# Designing a minibinder for a Parafilimonas MerR HTH family regulatory protein

Target: MENKNLVPAMVCCEHYKIELSFIHSLEQYGFIKTVRVDADEFLEEDELQTLEKFIRMHYELDINMQGIEAINFLLERVQNMKNEIAHLRSRLNVYETKSFHDNL

Starting binder: NDDDEDDEILVQAILDLLKDFDDPPLIEAMMEELFEPLDDADLAKRLLDRYIENNPDADSSFIRRLRKAYERFLERKKAQ

Folding the sequences together gives this model.
Amino acid sequence: MENKNLVPAMVCCEHYKIELSFIHSLEQYGFIKTVRVDADEFLEEDELQTLEKFIRMHYELDINMQGIEAINFLLERVQNMKNEIAHLRSRLNVYETKSFHDNL
Amino acid sequence: NDDDEDDEILVQAILDLLKDFDDPPLIEAMMEELFEPLDDADLAKRLLDRYIENNPDADSSFIRRLRKAYERFLERKKAQ
Repeated sequence: MENKNLVPAMVCCEHYKIELSFIHSLEQYGFIKTVRVDADEFLEEDELQTLEKFIRMHYELDINMQGIEAINFLLERVQNMKNEIAHLRSRLNVYETKSFHDNL
Repeated sequence: NDDDEDDEILVQAILDLLKDFDDPPLIEAMMEELFEPLDDADLAKRLLDRYIENNPDADSSFIRRLRKAYERFLERKKAQ
């Protein structure tokens, strides 16, 4: 578990041309997780796609942390609605099959 | 068909959620981020078109940015 691919946060900052304070803000809001090994700070490799999305929101669209919070809330709501629709549709298919057999 | 009815329910629900926001850069970001979980070019276009239809007084440069966000999604989807 602790042997996942880790990328130093400073390397991410140099690669993406961002400030370390931005990564710390994302961590404080709970939008991204960092891993500390001794005195050094790392991101798991699978967090990089998420970081890239937040970089675009903040640096390209000038969206602050409250705005990112609102976007994440909206995305969560949409995913929950998709799941509920799929769940209700599955239950209706079962009900319709049982009703057809019962009414023969 | 049942898939088209589910799609319409989802699109309308998203449009209702977007009504709570009045900041063009934020709405642009929300729309573009919403295209990813939809992952369906026709459904994403329906959302965009309905938003534009529901906001006839919206600034034309803002609407152009929304259309460009949809075009970026199409380009990303083609790269998959």

All structures and binding outcomes here come from computation, and none from experiment.

## Trial 1: P25R+E36D

Problem: In binder helix 2, P25 grazes target L61 and I63, and E36 grazes target K53. What does P25R+E36D do?

Solution: The variant is expected to be a weaker binder and is dropped. R25 forms a salt bridge with target D62, but D36 has no lasting contact and binder L34 loses target L74, which may outweigh the gain.

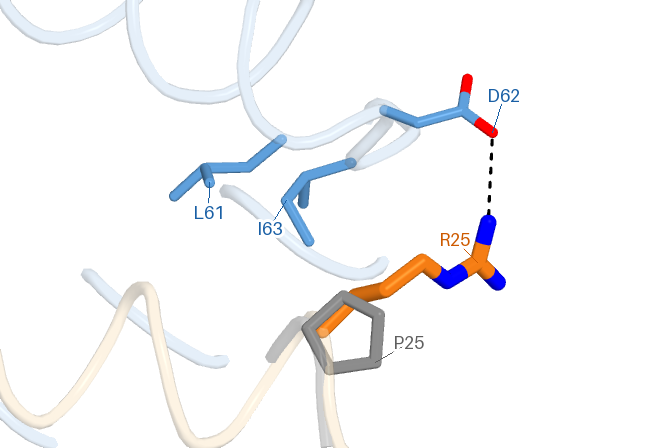
P25R near target L61, D62 and I63, with the old side chain gray, the new one orange and target residues blue. The close-ups each come from a single predicted structure, whose polar contacts are dashed; the description keeps to bonds found in a majority of the models.

## Trial 2: L18Y

Problem: L18, in binder helix 1, only brushes target L74. Does tyrosine suit this position?

Solution: A much weaker binder is expected, so L18 stays. No reliable binding arrangement emerges. The slight original contact explains little, though the ring might crowd the binder's own fold.

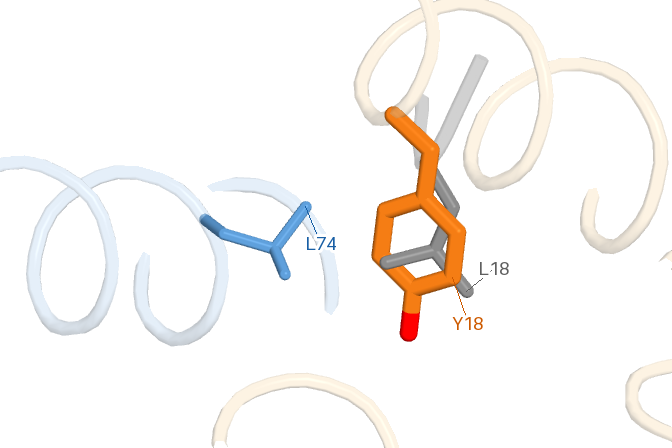
L18Y beside target L74.

## Trial 3: E32D

Problem: E32, in binder helix 2, forms a salt bridge with target R56. Can aspartate replace it?

Solution: E32D is expected to be a far weaker binder and is discarded. The modelled complex becomes uncertain. Aspartate keeps the charge but is one carbon shorter and less favorable in helices, so reach or helix stability may suffer.

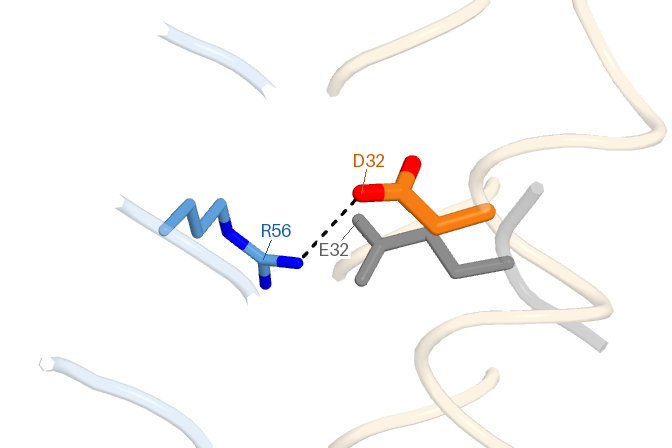
E32D beside target R56.

## Trial 4: F21Y

Problem: F21, in a binder loop, lightly touches target A70. What does adding a hydroxyl do?

Solution: This variant is expected to be a stronger binder and becomes the best design so far. Y21 still only grazes A70, so contacts do not explain the gain.

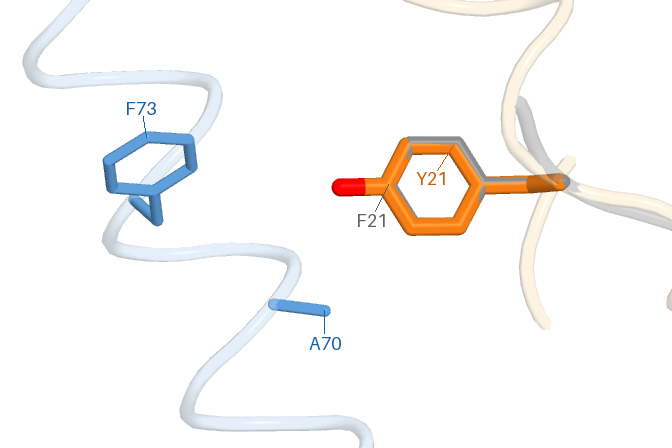
F21Y near target A70 and F73.

## Trial 5: L34R+P37E

Problem: In binder helix 2, L34 rests against target L74, L75 and V78, while P37 hydrogen-bonds through its backbone to target K82. How does L34R+P37E fare?

Solution: The pair is expected to give a much weaker binder and is dropped. Its placement is unreliable. Putting a charge against a hydrophobic patch is probably costly, though P37E may contribute.

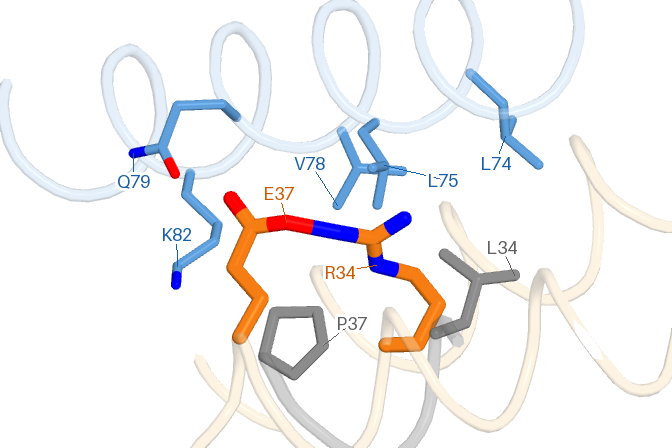
L34R+P37E near target L74, L75, V78, Q79 and K82.

## Trial 6: I14Q

Problem: I14, in binder helix 1, lies against target V78. What happens with glutamine here?

Solution: Expect a far weaker binder; the mutation is not kept. No dependable complex is predicted. A long, flexible amide probably fits the valine less well than a compact, branched side chain.

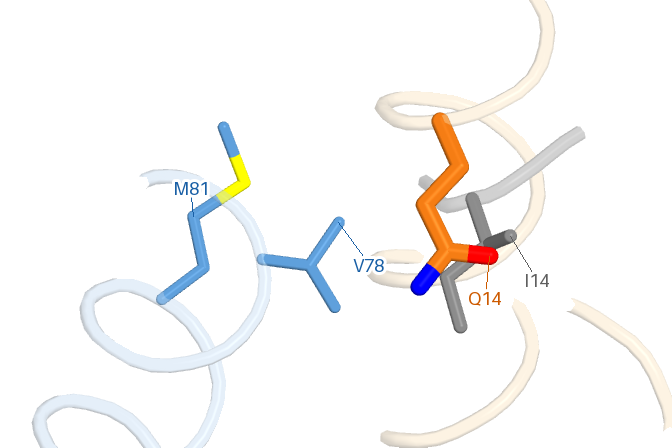
I14Q near target V78 and M81.

## Trial 7: D2P+P25N

Problem: Binder D2, at the start of helix 1, skims target R89, and binder P25 skims target L61 and I63. What follows from D2P+P25N?

Solution: The result is expected to be a stronger binder, and both mutations join the best design so far. P2 still skims R89, while N25 nestles against L61 and hydrogen-bonds to its backbone. That bond plausibly helps, but neither mutation is tested alone.

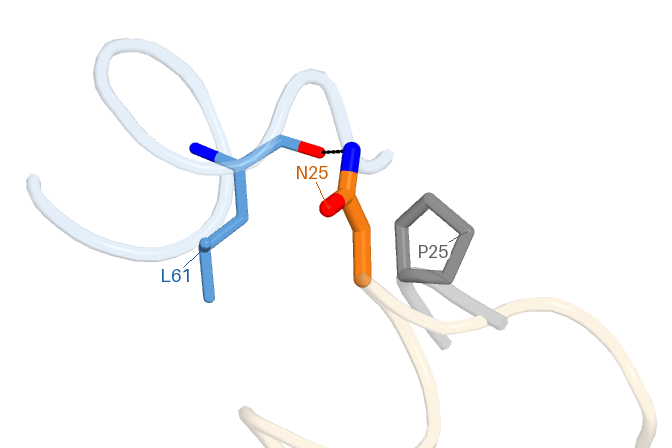
P25N beside target L61.

## Trial 8: E33K+L34I

Problem: Binder E33 lies against target K53, M57, I71 and L75, forming a salt bridge with K53. Binder L34 covers target L74, L75 and V78. What does E33K+L34I do?

Solution: A far weaker binder is expected, and both mutations are rejected. The docking becomes uncertain. Lysine may repel K53, and isoleucine's different branching may spoil the fit.

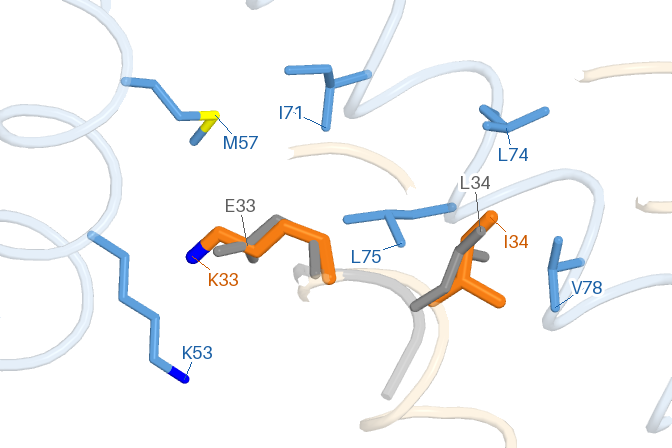
E33K+L34I near target K53, M57, I71, L74, L75 and V78.

## Trial 9: L17W+M30Y

Problem: L17, in binder helix 1, contacts target L74; M30, in helix 2, contacts target A70, I71 and L74. Do aromatic rings suit these sites?

Solution: The variant is expected to be a weaker binder and is set aside. W17 meets target R77, V78 and M81, and Y30 meets I71, L74 and L75. Binder Y21 gains L74, but binder E33 loses I71 and L34 loses L74, suggesting that the added bulk displaces neighbors.

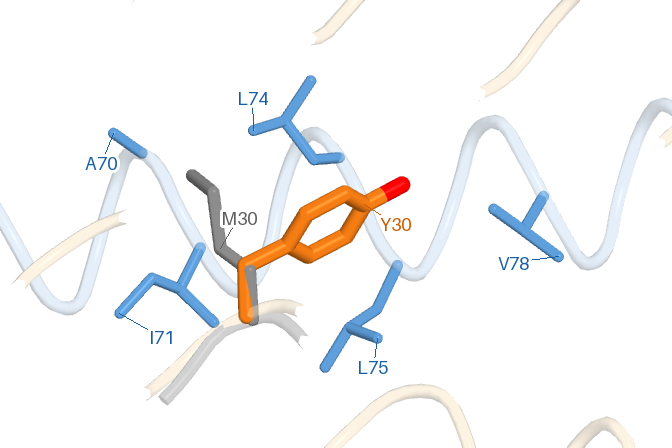
M30Y near target A70, I71, L74, L75 and V78.

## Trial 10: E32K+E33D

Problem: Binder E32 pairs with target R56, while binder E33 pairs with target K53 and touches M57, I71 and L75. How does E32K+E33D compare?

Solution: It is expected to be a much weaker binder, so both glutamates stay. No convincing complex appears. K32 may repel R56, and D33 may be too short to preserve its contacts.

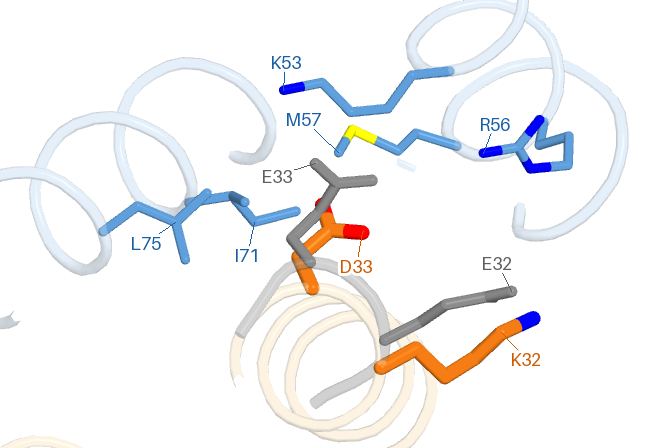
E32K+E33D near target K53, R56, M57, I71 and L75.

## Trial 11: L10Q

Problem: L10, in binder helix 1, sits against target M81, K82 and I85. Can glutamine fill the role?

Solution: L10Q is expected to be a weaker binder and is dropped. Q10 retains M81 and I85 but loses K82. Its polar tip probably suits this largely nonpolar site less well.

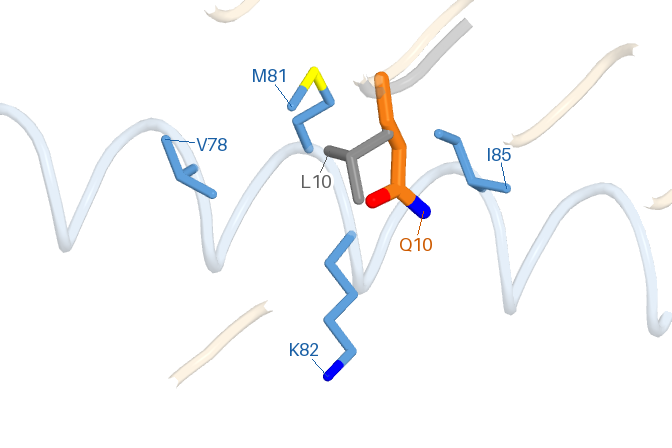
L10Q near target V78, M81, K82 and I85.

## Trial 12: L10Y+Y21W

Problem: Binder L10 contacts target M81, K82 and I85, and binder Y21 brushes target A70. What comes of enlarging both?

Solution: The prediction is a far weaker binder, and neither mutation is kept. Y10 meets target V78 and K82, abandoning M81 and I85, while W21 reaches I71 and L74. Binder M30 trades A70 for L75, and binder L34 loses L74. The larger side chains seem to shift the interface unfavorably.

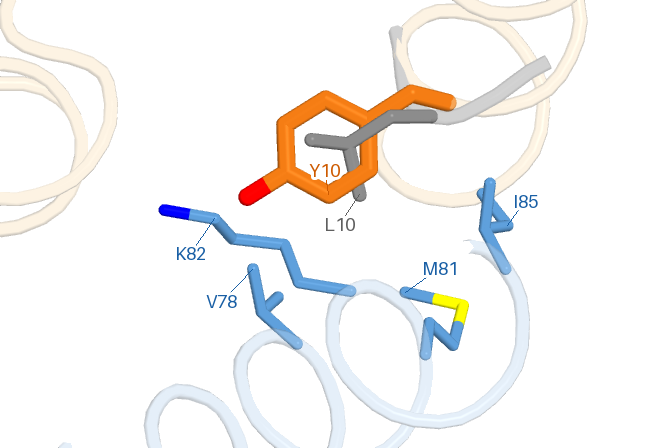
L10Y near target V78, M81, K82 and I85.

## Trial 13: L18M+L34E

Problem: Binder L18 grazes target L74, while binder L34 presses against L74, L75 and V78. What does L18M+L34E do?

Solution: This pair is expected to make a much weaker binder and is discarded. Its position on the target is uncertain. Burying a carboxylate is a likely penalty, although L18M could also matter.

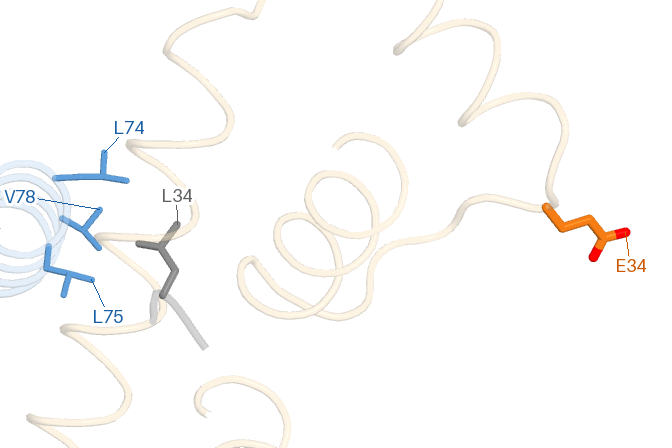
L34E near target L74, L75 and V78, with the variant overlaid on the earlier design's pose.

## Trial 14: E33I+E36R

Problem: Binder E33 bridges to target K53 and touches M57, I71 and L75; binder E36 has no lasting target contact. How does E33I+E36R fare?

Solution: A much weaker binder is expected, so the pair is dropped. No trustworthy arrangement is found. Isoleucine cannot form the salt bridge, and R36 adds positive charge near K53; either could be responsible.

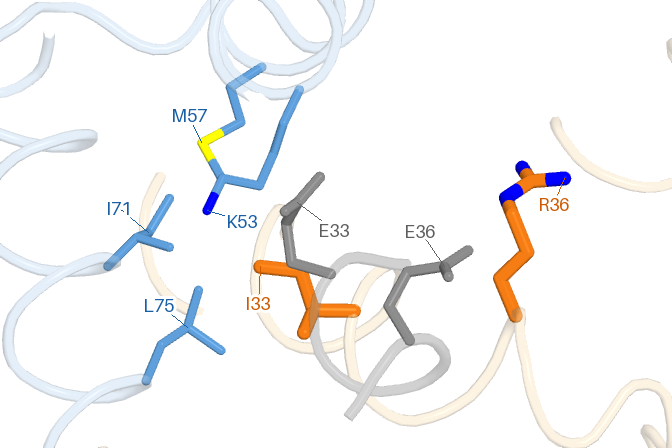
E33I+E36R near target K53, M57, I71 and L75.

## Trial 15: L34G+R72I

Problem: Binder L34 covers target L74, L75 and V78. R72, in binder helix 4, sits near the like-charged target R56. What follows from L34G+R72I?

Solution: The variant is expected to be a far weaker binder and is rejected. The complex is poorly defined. Glycine removes the hydrophobic side chain and can loosen helices, possibly swamping any relief of charge repulsion.

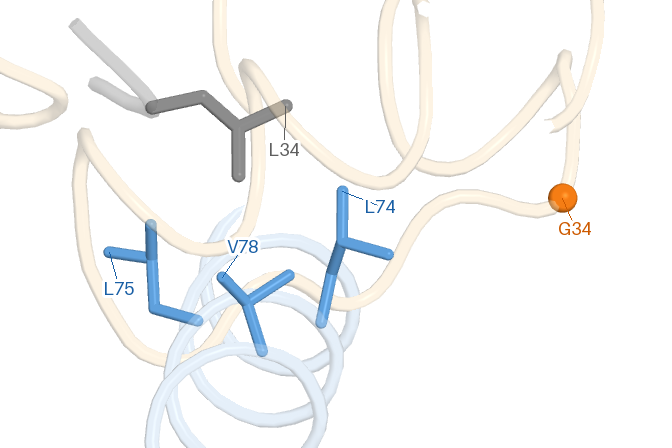
L34G near target L74, L75 and V78, with the variant overlaid on the earlier design's pose.

## Trial 16: I14T+P37L

Problem: Binder I14 touches target V78, and the backbone of binder P37 hydrogen-bonds to target K82. What does I14T+P37L do?

Solution: Together they are expected to give a stronger binder, now the best design so far. T14, branched like isoleucine, retains V78. L37 keeps the hydrogen bond and adds contact with target L75, although binder E28 loses target L61. Extra hydrophobic coverage may help, but neither mutation is isolated.

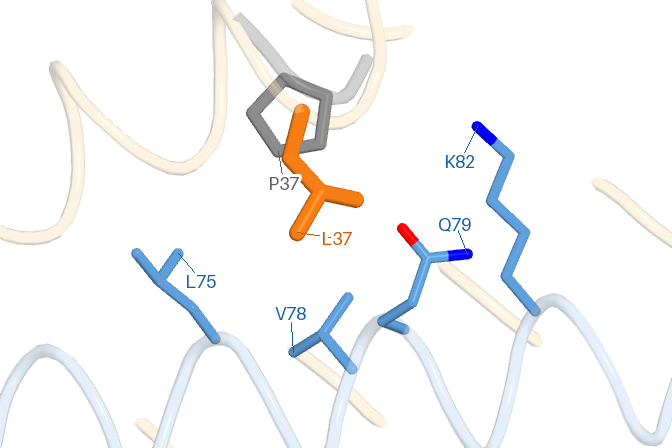
P37L near target L75, V78, Q79 and K82.

## Trial 17: D6L

Problem: D6, in binder helix 1, touches target I85 and forms a salt bridge with target R89. How does leucine compare?

Solution: D6L is expected to be a comparable binder, and D6 stays. L6 lies against target I85, L88 and R89, while binder D3 and D7 take up salt bridges with R89. Binder L37 gains target V78, and binder I9 loses I85. These exchanges appear to balance.

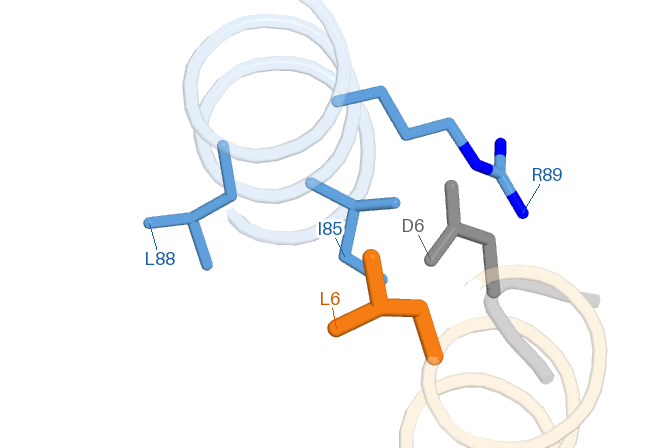
D6L near target I85, L88 and R89.

## Trial 18: A13G+L17E

Problem: In binder helix 1, A13 contacts target M81, and L17 contacts target L74 and R77. What does A13G+L17E do?

Solution: An equally strong binder, roughly, is expected, and the pair is not adopted. G13 only grazes M81, while E17 keeps L74 and R77 and adds a salt bridge with R77, perhaps offsetting the loss.

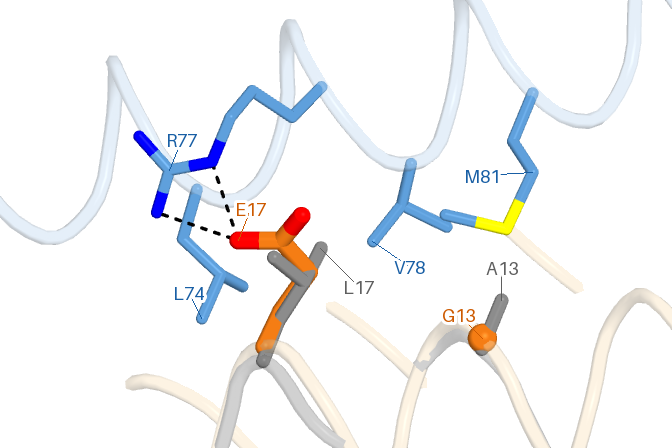
A13G+L17E near target L74, R77, V78 and M81.

## The final design

The best design overall, from trial 16, carries D2P+I14T+F21Y+P25N+P37L. It is expected to be a much stronger binder than the start, and its interface is confidently predicted.

Final binder: NPDDEDDEILVQATLDLLKDYDDPNLIEAMMEELFELLDDADLAKRLLDRYIENNPDADSSFIRRLRKAYERFLERKKAQ

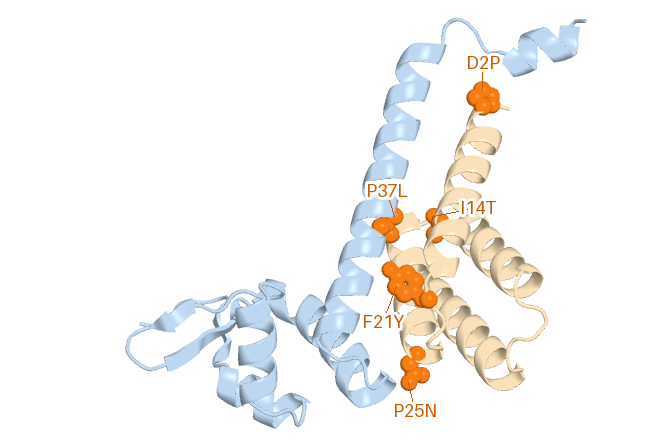
The final complex, with the target pale blue, the binder pale orange and side chains differing from the start as orange spheres.

## What this target wants

The predictions favor nonpolar, mostly aliphatic side chains along the target helix from A70 to I85. Binder L10, L26, M30 and L34 carry this surface, supported by I9, A13, L17 and L37. Position 14 accepts compact, branched isoleucine or threonine against target V78.

They also favor glutamates at binder 32 and 33, facing target R56 and K53. N25 offers a hydrogen bond to the backbone of target L61, and Y21 is preferred to phenylalanine. Binder positions 6 and 17 appear more tolerant, accommodating leucine or an acid near target R89 and R77.

The predictions disfavor glutamine at binder 10 or 14, tyrosine at 18 and aspartate at 32. With the caution that they come from paired mutations, the results also argue against replacing E33 or L34 and against bulky rings at 10, 17 and 30.